Computed variants of a two-helix minibinder against a bacterial methyltransferase domain

The target is a methyltransferase domain-containing protein from a Patescibacteria bacterium; the sequence used here may be one domain of it. Proteins of this family typically transfer methyl groups from S-adenosylmethionine to their substrates. The structures and the binding outcomes below were all computed; nothing was measured in the laboratory.

Target sequence: MNTFSDPQNIVEQGDFFPGQEVADFGVGSGAYTMAIARKIAGDPKSRVFAIDVQRDLLDRVASEAENEHLDSVNVVWGDLETQGGSRLKDASVSAVVIANTLFQLEDKKAVLKEAWRVLRSDGRLIIVDWSESFGNIGPKEDHVVTEATAKTLTEETGFIFDRNLKAGEHHYGFMSRKN

Starting binder sequence: SRLTPEQRERARELRRQMAEVLAKTDDDFIYPDPPGQPYFVPPLSPEEMRQIARRWRERLYRQLKAELEDVLAQ

Predicted complex (target, then binder):
Amino acid sequence: MNTFSDPQNIVEQGDFFPGQEVADFGVGSGAYTMAIARKIAGDPKSRVFAIDVQRDLLDRVASEAENEHLDSVNVVWGDLETQGGSRLKDASVSAVVIANTLFQLEDKKAVLKEAWRVLRSDGRLIIVDWSESFGNIGPKEDHVVTEATAKTLTEETGFIFDRNLKAGEHHYGFMSRKN
Amino acid sequence: SRLTPEQRERARELRRQMAEVLAKTDDDFIYPDPPGQPYFVPPLSPEEMRQIARRWRERLYRQLKAELEDVLAQ
């Protein structure tokens, strides 16, 4: 049982409700994709776009979503570090979540620009990541993207800080908005 | 001679994964395009998909090799 990150708790703080279109940038274990899909369930317009370059991760999440009958989940194969790499059109989603993914990426500015591009004008960005290196779980110390760095990068991309989110031990989380 | 059993097993698994990356092709890492409409841009060409897969394969190999070197250096 891992208590370091709590996707359900982040999703409860993230202003998610049925009928929204949400992109999950970097799928990982699928925990955020599934938590979002459950929270927005109950409207045929609801969509979660789970985007990753790793084929195996997408296969697993697609299978899990099918087994739980979460029809809103759409897996998307893409390279988030390339312009247009999410495969989504401009202004197509109301929210982007980047959870436990930013530390893994080489071009963090490219990913944030892609989030900016796909968000509608009043859309929101949620960032969750490791605040420190911890026992070889998660990033090595030199790969940690600190909260201060993440906030600076989102601000430089044009996002306006909204609020901090409670992300659990060894993690930070915050919401910003497109303007 | 100085690696723990756990470290030896990790090194073996990393070597297996590296060999698998080398044995496969770009096509083995490609995932089908989603259905267009209305949310998606037009589909990528096969060449564009292979470029994405190749960049990921090269990055994955580098990451596995670096991790193996760390394990072997103790």
């Amino acid at each position: 049982m891992n208590t370091f990150s709590d996707p359900q708790n982040i999703v409860e703080q993230g202003d998610f409700f049925p009928g929204q279109e949400v992109a999950d940038f970097g799928v990982g274990s699928g925990a955020y994709t599934m938590a979002i899909a459950r929270k927005i369930a109950g409207d045929p317009k609801s969509r979660v776009f789970a985007i990753d370059v790793q084929r195996d991760l997408l296969d697993r999440v697609a299978s899990e979503a099918e087994n739980e009958h979460l029809d809103s989940v759409n897996v998307v194969w893409g390279d988030l570090e390339t312009q247009g790499g999410s495969r989504l059109k401009d202004a197509s989603v109301s929210a982007v979540v980047i959870a436990n993914t930013l530390f893994q990426l080489e071009d963090k500015k490219a990913v944030l620009k892609e989030a900016w591009r796909v968000l509608r004008s009043d859309g929101r960005l949620i960032i969750v990541d490791w605040s420190e290196s911890f026992g070889n779980i998660g990033p090595k110390e030199d790969h940690v993207v600190t909260e201060a760095t993440a906030k600076t990068l989102t601000e430089e991309t044009g996002f306006i800080f909204d609020r901090n989110l409670k992300a659990g031990e060894h993690h930070y989380g915050f919401m910003s908005r497109k303007n | 001679s100085r690696l723990t059993p756990e470290q030896r097993e990790r090194a073996r698994e990393l070597r297996r994964q590296m060999a698998e990356v080398l044995a496969k092709t770009d096509d083995d890492f490609i995932y089908p395009d989603p259905p267009g409409q209305p949310y998606f841009v037009p589909p990528l060409s096969p060449e564009e998909m292979r470029q994405i897969a190749r960049r990921w394969r090269e990055r994955l190999y580098r990451q596995l090799k670096a991790e193996l070197e760390d394990v072997l250096a103790q």

The starting design was a 74-residue minibinder that met the target through its second helix and the long loop before it. In the loop, Ile30 and Tyr31 lay against target Trp77, with Tyr31 also reaching target Arg55, Leu58 and Val75. Asp33 paired with target Arg87, and Tyr39, Phe40 and Val41 ran along the target strand residues Phe49 and Val76 and the loop residues Arg87 to Lys89. On the helix, Met49, Ile52 and Ala53 covered Trp77, while Trp56 rested on target Val53 and Gln54. The positive charges of Arg55, Arg59 and Arg62 faced target Asp79, Glu81 and Glu106 respectively. Each variant below was built on the best design up to that point, called the baseline.

1. When P42L/R59K was put into the binder, predicted affinity for the target rose, and this variant became the baseline. Pro42, in the loop, had made only slight contact with target Arg87. Leu42 formed backbone hydrogen bonds with Arg87 and packed against Arg87 and Lys89. On the helix, Lys59 kept both the salt bridge to Glu81 and the packing on Glu106 that Arg59 had made. The new nonpolar contact at position 42 probably helped, although the two edits were not separated.

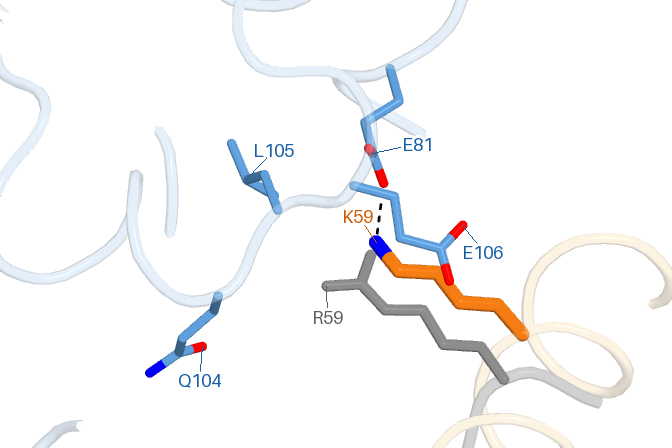
Close-up of R59K near target Glu81, Gln104, Leu105 and Glu106, with the old side chain in gray, the new one in orange and the target's residues in blue. In every panel, a dashed line is a polar contact in that particular model; the text goes by what most predictions agree on, which may be fewer bonds.

2. Relative to the baseline, D28K/L42M/M49F/A53R made the design a far poorer predicted binder of the target, and the baseline stood. Asp28, in the loop, had held target Arg55 through a backbone hydrogen bond; Lys28 had no lasting contact. Met42 preserved Leu42's contacts, and Phe49 and Arg53 still packed on Trp77, but Ile30 lost its packing there. One likely contributor was the placing of a positive lysine near the positive Arg55.

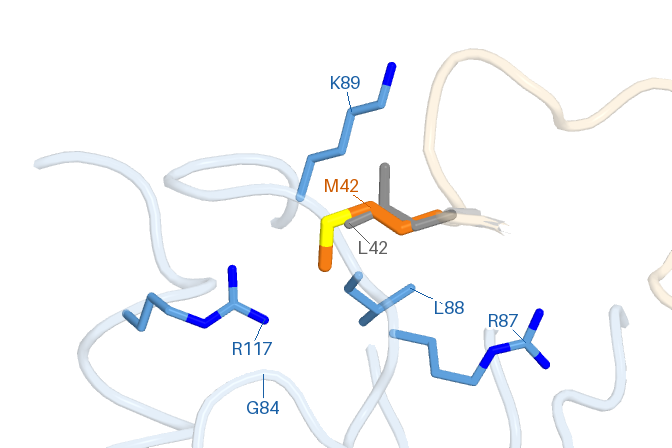
Close-up of L42M with target Gly84, Arg87, Leu88, Lys89 and Arg117.

3. The computed binding verdict for F29L/Y31L/L42F/A53R in the binder was much worse, so the baseline was retained. In the baseline, Tyr31 packed on target Arg55, Leu58, Asp59, Val75 and Trp77 and hydrogen-bonded to Asp59. Phe29 touched Arg55 and Trp77 lightly, Leu42 covered Arg87 and Lys89, and Ala53 sat on Trp77. The variant's placement on the target was too uncertain for new contacts to be read. Leucine at position 31 has neither an aromatic ring nor a hydroxyl group, which may have contributed.

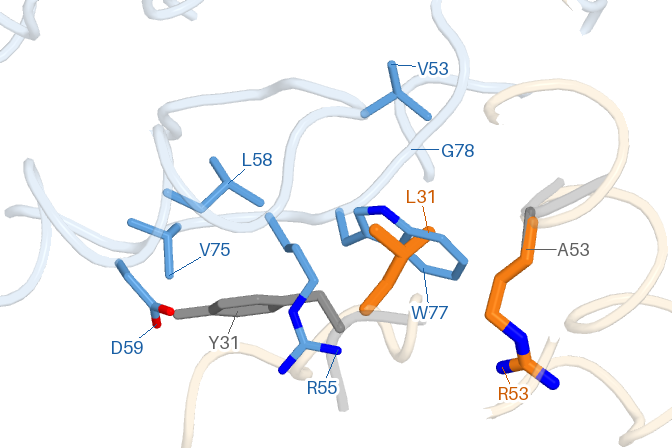
Close-up of Y31L and A53R, laid onto the earlier design's pose, with target Val53, Arg55, Leu58, Asp59, Val75, Trp77 and Gly78.

4. L42H/A53W in the binder was predicted to weaken binding to the target strongly, and the baseline was unchanged. His42 kept the backbone hydrogen bonds to Arg87 but lost the leucine's packing on Arg87 and Lys89. Trp53, in the helix, only grazed Trp77, which Ala53 had packed against. Ile30 lost both its backbone hydrogen bond to Arg55 and its place on Trp77, while Phe29 moved onto Trp77. The much larger side chain at position 53 may have crowded this region.

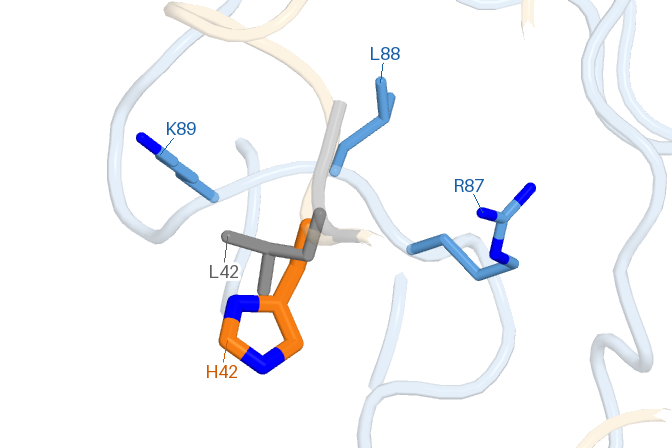
Close-up of L42H with target Arg87, Leu88 and Lys89.

5. When R55K/K59H was put into the binder, predicted affinity for the target fell, by a smaller margin than in the three preceding variants, and the baseline stayed. Both positions lie on the second helix. Lys55 kept the salt bridge to Asp79 and added one to Glu81. His59 gave up the former lysine's salt bridge to Glu81 and packing on Glu106, and instead contacted Gln54. Histidine carries a full positive charge less reliably than lysine, a plausible disadvantage beside these acidic residues.

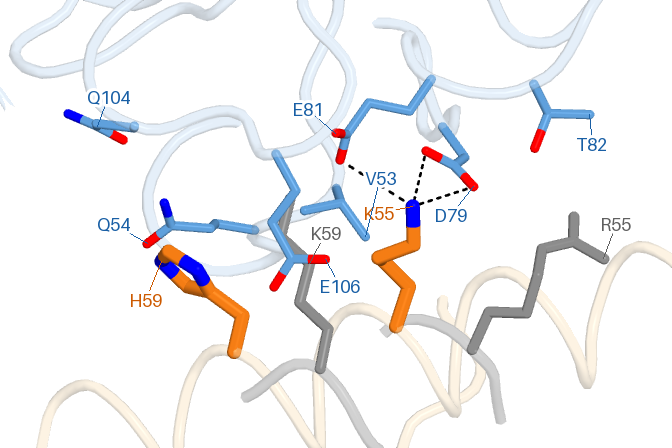
Close-up of R55K and K59H with target Val53, Gln54, Asp79, Glu81, Thr82, Gln104 and Glu106.

6. Relative to the baseline, I30F/Y31W/W56Y/R62Y made the design a far poorer predicted binder of the target, and it was not carried forward. Phe30 kept the backbone hydrogen bond to Arg55 but no longer packed on Trp77. Trp31 retained most of Tyr31's contacts, including the hydrogen bond to Asp59, and Tyr56 still lay on Val53 and Gln54. On the helix, Tyr62 lacked the positive charge with which Arg62 had paired with Glu106. That loss may have mattered, but the contacts do not fully account for so large a drop.

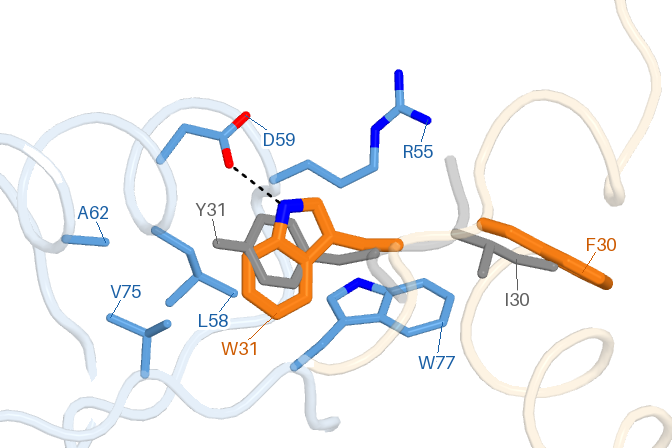
Close-up of Y31W and I30F with target Arg55, Leu58, Asp59, Ala62, Val75 and Trp77.

7. The computed binding verdict for I30S/Y31D/F40Q/L44Y in the binder was much worse, and the baseline remained. Ser30 hydrogen-bonded to Arg55 but left Trp77. Asp31 was reduced to a light touch on Arg55, losing Tyr31's broad contact. In the loop's later stretch, Gln40 exchanged Phe40's packing on Arg47 and Lys89 for polar contacts with Glu21 and Lys89, and Tyr44 still packed on Trp77 and Arg87. The likeliest weakness was the loss of the large aromatic side chain at position 31.

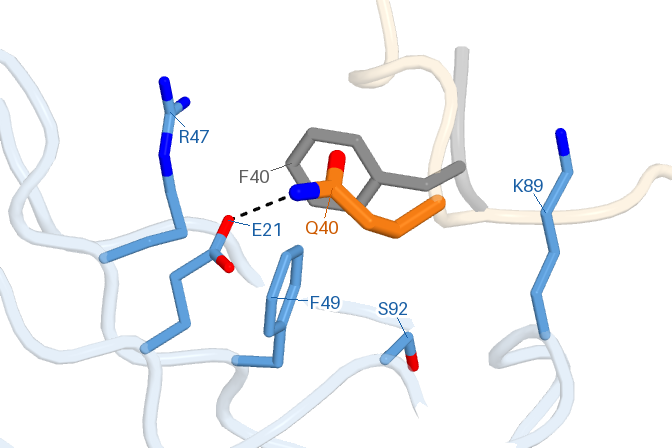
Close-up of F40Q with target Glu21, Arg47, Phe49, Lys89 and Ser92.

8. W56L/K59R in the binder was predicted to weaken binding to the target strongly, so the baseline was kept. Leu56 still packed on Val53 but lost Trp56's contact with Gln54. One helical turn further on, Arg59 made salt bridges to Asp79 and Glu81 but no longer packed on Glu106. The loss of the broad aromatic ring at position 56 is a possible reason, though the edits were made together.

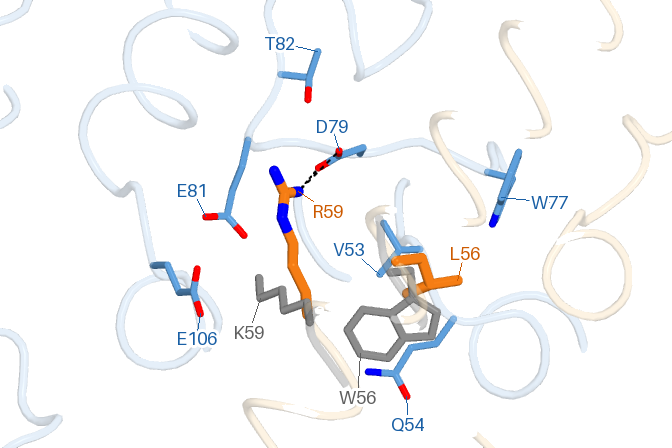
Close-up of K59R and W56L with target Val53, Gln54, Trp77, Asp79, Glu81, Thr82 and Glu106.

9. When F29K/Y39F/I52S/Q63A was put into the binder, predicted affinity for the target fell sharply, and the baseline was unaltered. Ile52, on the helix, had packed on Trp77. Phe29, Tyr39 and Gln63 had made only light contacts, with Arg55 and Trp77, Lys89, and Gln104 respectively. No dependable placement of the variant was obtained, so its contacts cannot be compared. Replacing nonpolar isoleucine with small, polar serine against Trp77 was plausibly unfavorable.

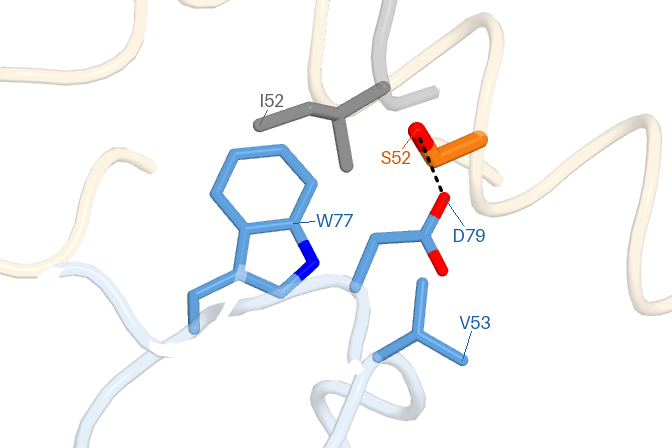
Close-up of I52S with target Val53, Trp77 and Asp79.

10. Relative to the baseline, Y39H/L44A made the design a roughly equivalent predicted binder of the target, and the baseline was left in place. Both residues are in the loop. His39 formed a backbone hydrogen bond to Lys89, which Tyr39 had only lightly touched. Ala44 kept Leu44's packing on Arg87 but not on Trp77. Tyr31 lost its hydrogen bond to Asp59, while Pro38 gained packing on Phe49. These small gains and losses may have offset one another.

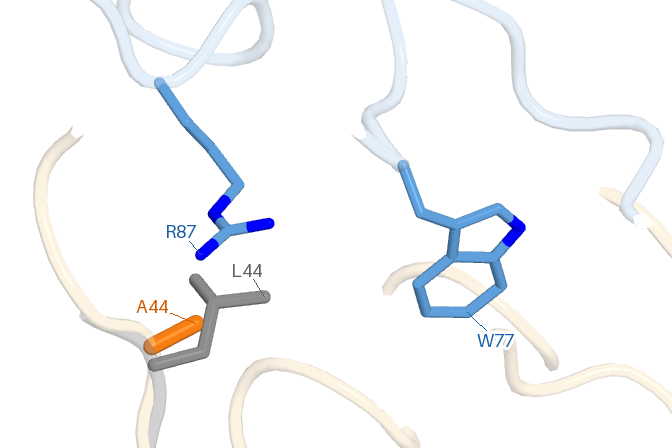
Close-up of L44A with target Trp77 and Arg87.

11. The computed binding verdict for W56F/D70E in the binder was essentially steady, and the baseline was retained. Phe56 packed on Val53 and Gln54, as Trp56 had. Near the end of the helix, Glu70 preserved Asp70's salt bridge to Lys140, although its negative charge also lay close to target Asp142. Both edits conserved the character of the side chain, aromatic in one case and acidic in the other, which probably explains the small effect.

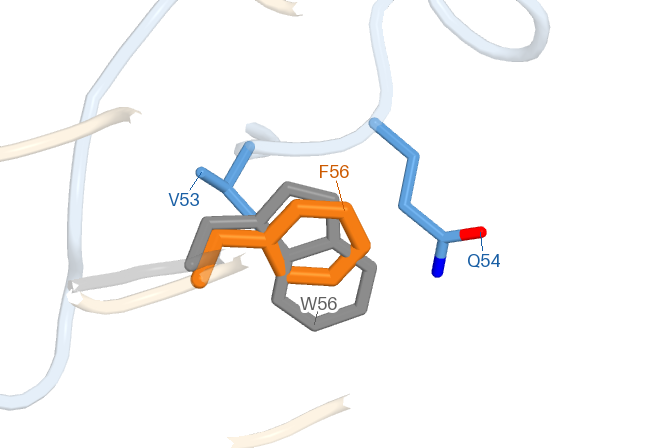
Close-up of W56F with target Val53 and Gln54.

12. F29Y/F40G/I52V/E58K in the binder was predicted to strengthen binding to the target, and this variant became the new baseline. Tyr29 touched Arg55 and Trp77 as lightly as Phe29 had. Gly40 gave up Phe40's packing on Arg47, Phe49 and Lys89, leaving only slight contacts. Val52 remained nonpolar and stayed on Trp77, and neither Glu58 nor Lys58 held a lasting contact. The listed contacts do not explain the gain, and it cannot be assigned to any one edit.

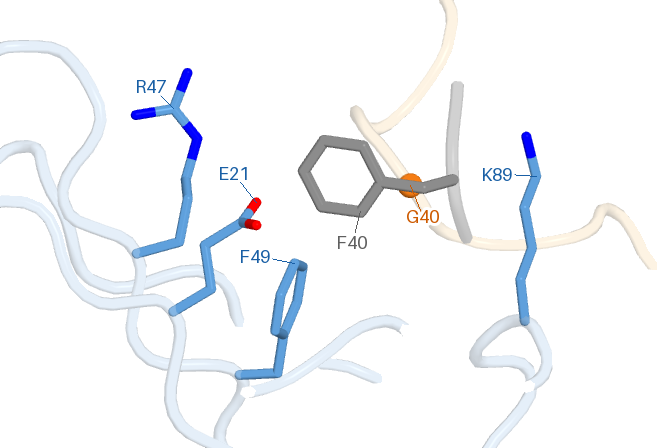
Close-up of F40G with target Glu21, Arg47, Phe49 and Lys89.

13. When I30K/K59R was put into the binder, predicted affinity for the target fell, and the baseline stood. Lys30 kept both the backbone hydrogen bond to Arg55 and the packing on Trp77. Arg59 kept the salt bridge to Glu81 but lost Lys59's packing on Glu106, and Tyr31 lost its contact with Val75. A positive lysine near Arg55 may have been unfavorable, but the two edits were not tested apart.

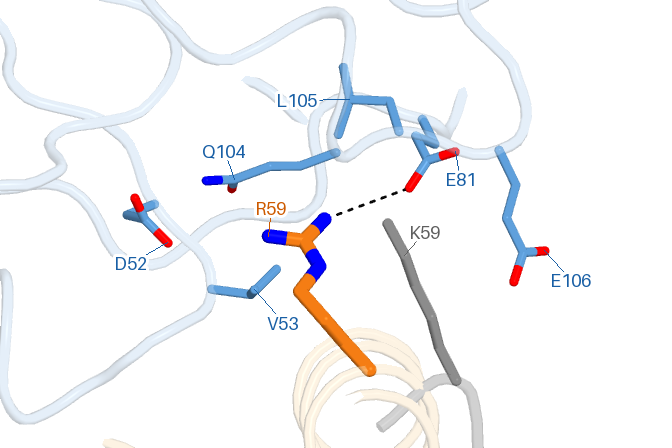
Close-up of K59R with target Asp52, Val53, Glu81, Gln104, Leu105 and Glu106.

14. Relative to the baseline, D33P/A53I made the design a far poorer predicted binder of the target, and the baseline was kept. Asp33, in the loop, had formed a salt bridge with Arg87; uncharged Pro33 could not, and no lasting contact replaced it. Ile53 still packed on Trp77, but Ile30 left that residue and Tyr31 lost Asp59 and Val75. The missing charge pair probably contributed, as may the bulkier residue at position 53.

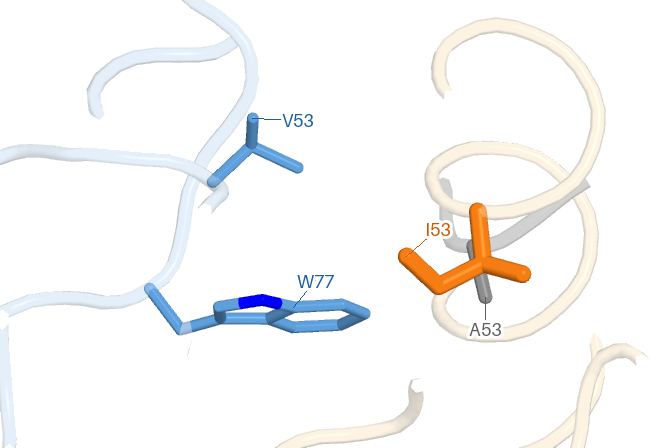
Close-up of A53I with target Val53 and Trp77.

15. The computed binding verdict for D27E/D28Y/Y29Q/A53K in the binder was much worse, and the baseline did not change. Asp28 had supplied a backbone hydrogen bond to Arg55, Asp27 and Tyr29 had made slight contacts nearby, and Ala53 had packed on Trp77. The variant had no trustworthy placement, so which contacts failed is unknown. Exchanging small alanine for long, charged lysine beside Trp77 is one possible cause.

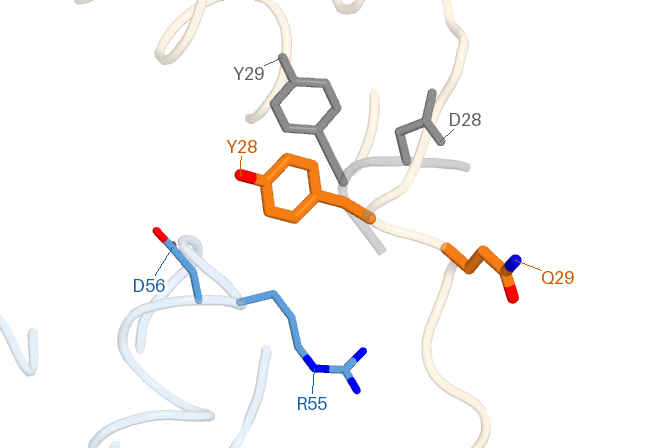
Close-up of D28Y and Y29Q with target Arg55 and Asp56.

16. D28S/I30E/M49L/W56V in the binder was predicted to weaken binding to the target strongly, and the baseline was again retained. Ile30 and Met49 had both packed on Trp77, Asp28 and Ile30 had held Arg55 through their backbones, and Trp56 had covered Val53 and Gln54. Here too the predicted placement was unreliable. Introducing a charged glutamate where a nonpolar side chain had met Trp77, and removing the ring at position 56, are both plausible contributors.

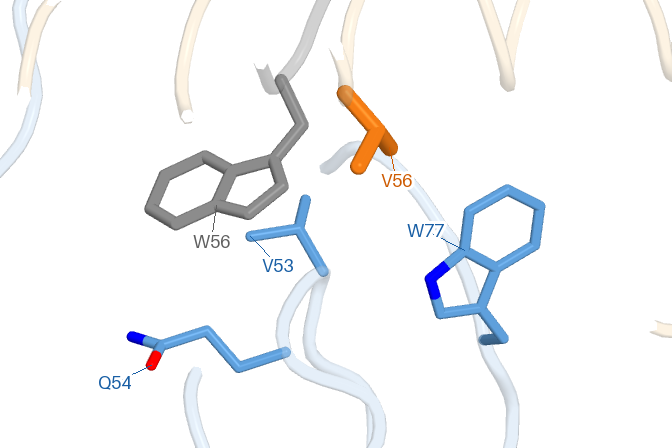
Close-up of W56V with target Val53, Gln54 and Trp77.

The overall best design was the variant of paragraph 12, which carried P42L, R59K, F29Y, F40G, I52V and E58K relative to the start. Its predicted binding was far better than that of the starting design.

Final binder sequence: SRLTPEQRERARELRRQMAEVLAKTDDDYIYPDPPGQPYGVLPLSPEEMRQVARRWRKKLYRQLKAELEDVLAQ

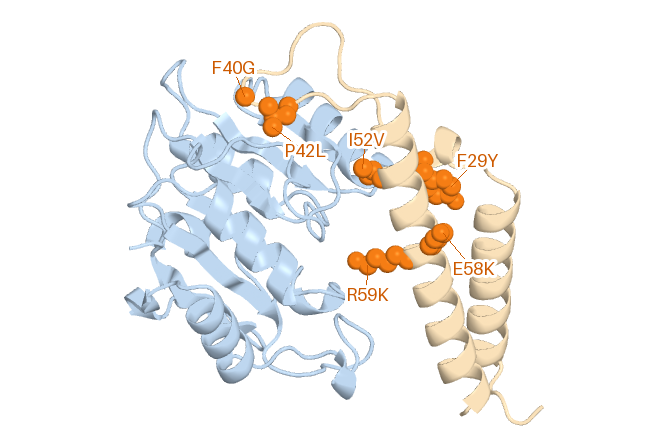
The whole final complex, with the target in pale blue, the binder in pale orange and the side chains that differ from the start shown as orange spheres.

What the target wants from a binder can be stated only as what the predictions favor, and cautiously, because the edits always came in groups. The center of the site is target Trp77, which favored a nonpolar surface: isoleucine at position 30, methionine at 49, valine or isoleucine at 52, and a small alanine at 53. Every larger residue tried at 53 came in a variant that fared far worse. Tyrosine at 31 suited the pocket edge formed by Arg55, Leu58, Asp59 and Val75, and none of its replacements appeared in a successful variant.

At position 56, an aromatic ring over Val53 and Gln54 seems preferable: phenylalanine held level with tryptophan, whereas leucine and valine came in much poorer variants. Tyrosine did too, but alongside three other edits. Around Asp79, Glu81 and Glu106, the predictions favored positive side chains at 55, 59 and 62, with lysine the best-supported choice at 59. Asp33 appears useful opposite Arg87, and leucine at 42 suits the stretch from Arg87 to Lys89.

Positions 39, 40 and 44 looked more tolerant, since histidine, glycine and alanine respectively appeared there in variants that held or improved. The changes to avoid first are bulk at 53, polar or charged residues against Trp77, added positive charge beside Arg55, and loss of the charges that face the target's acidic residues.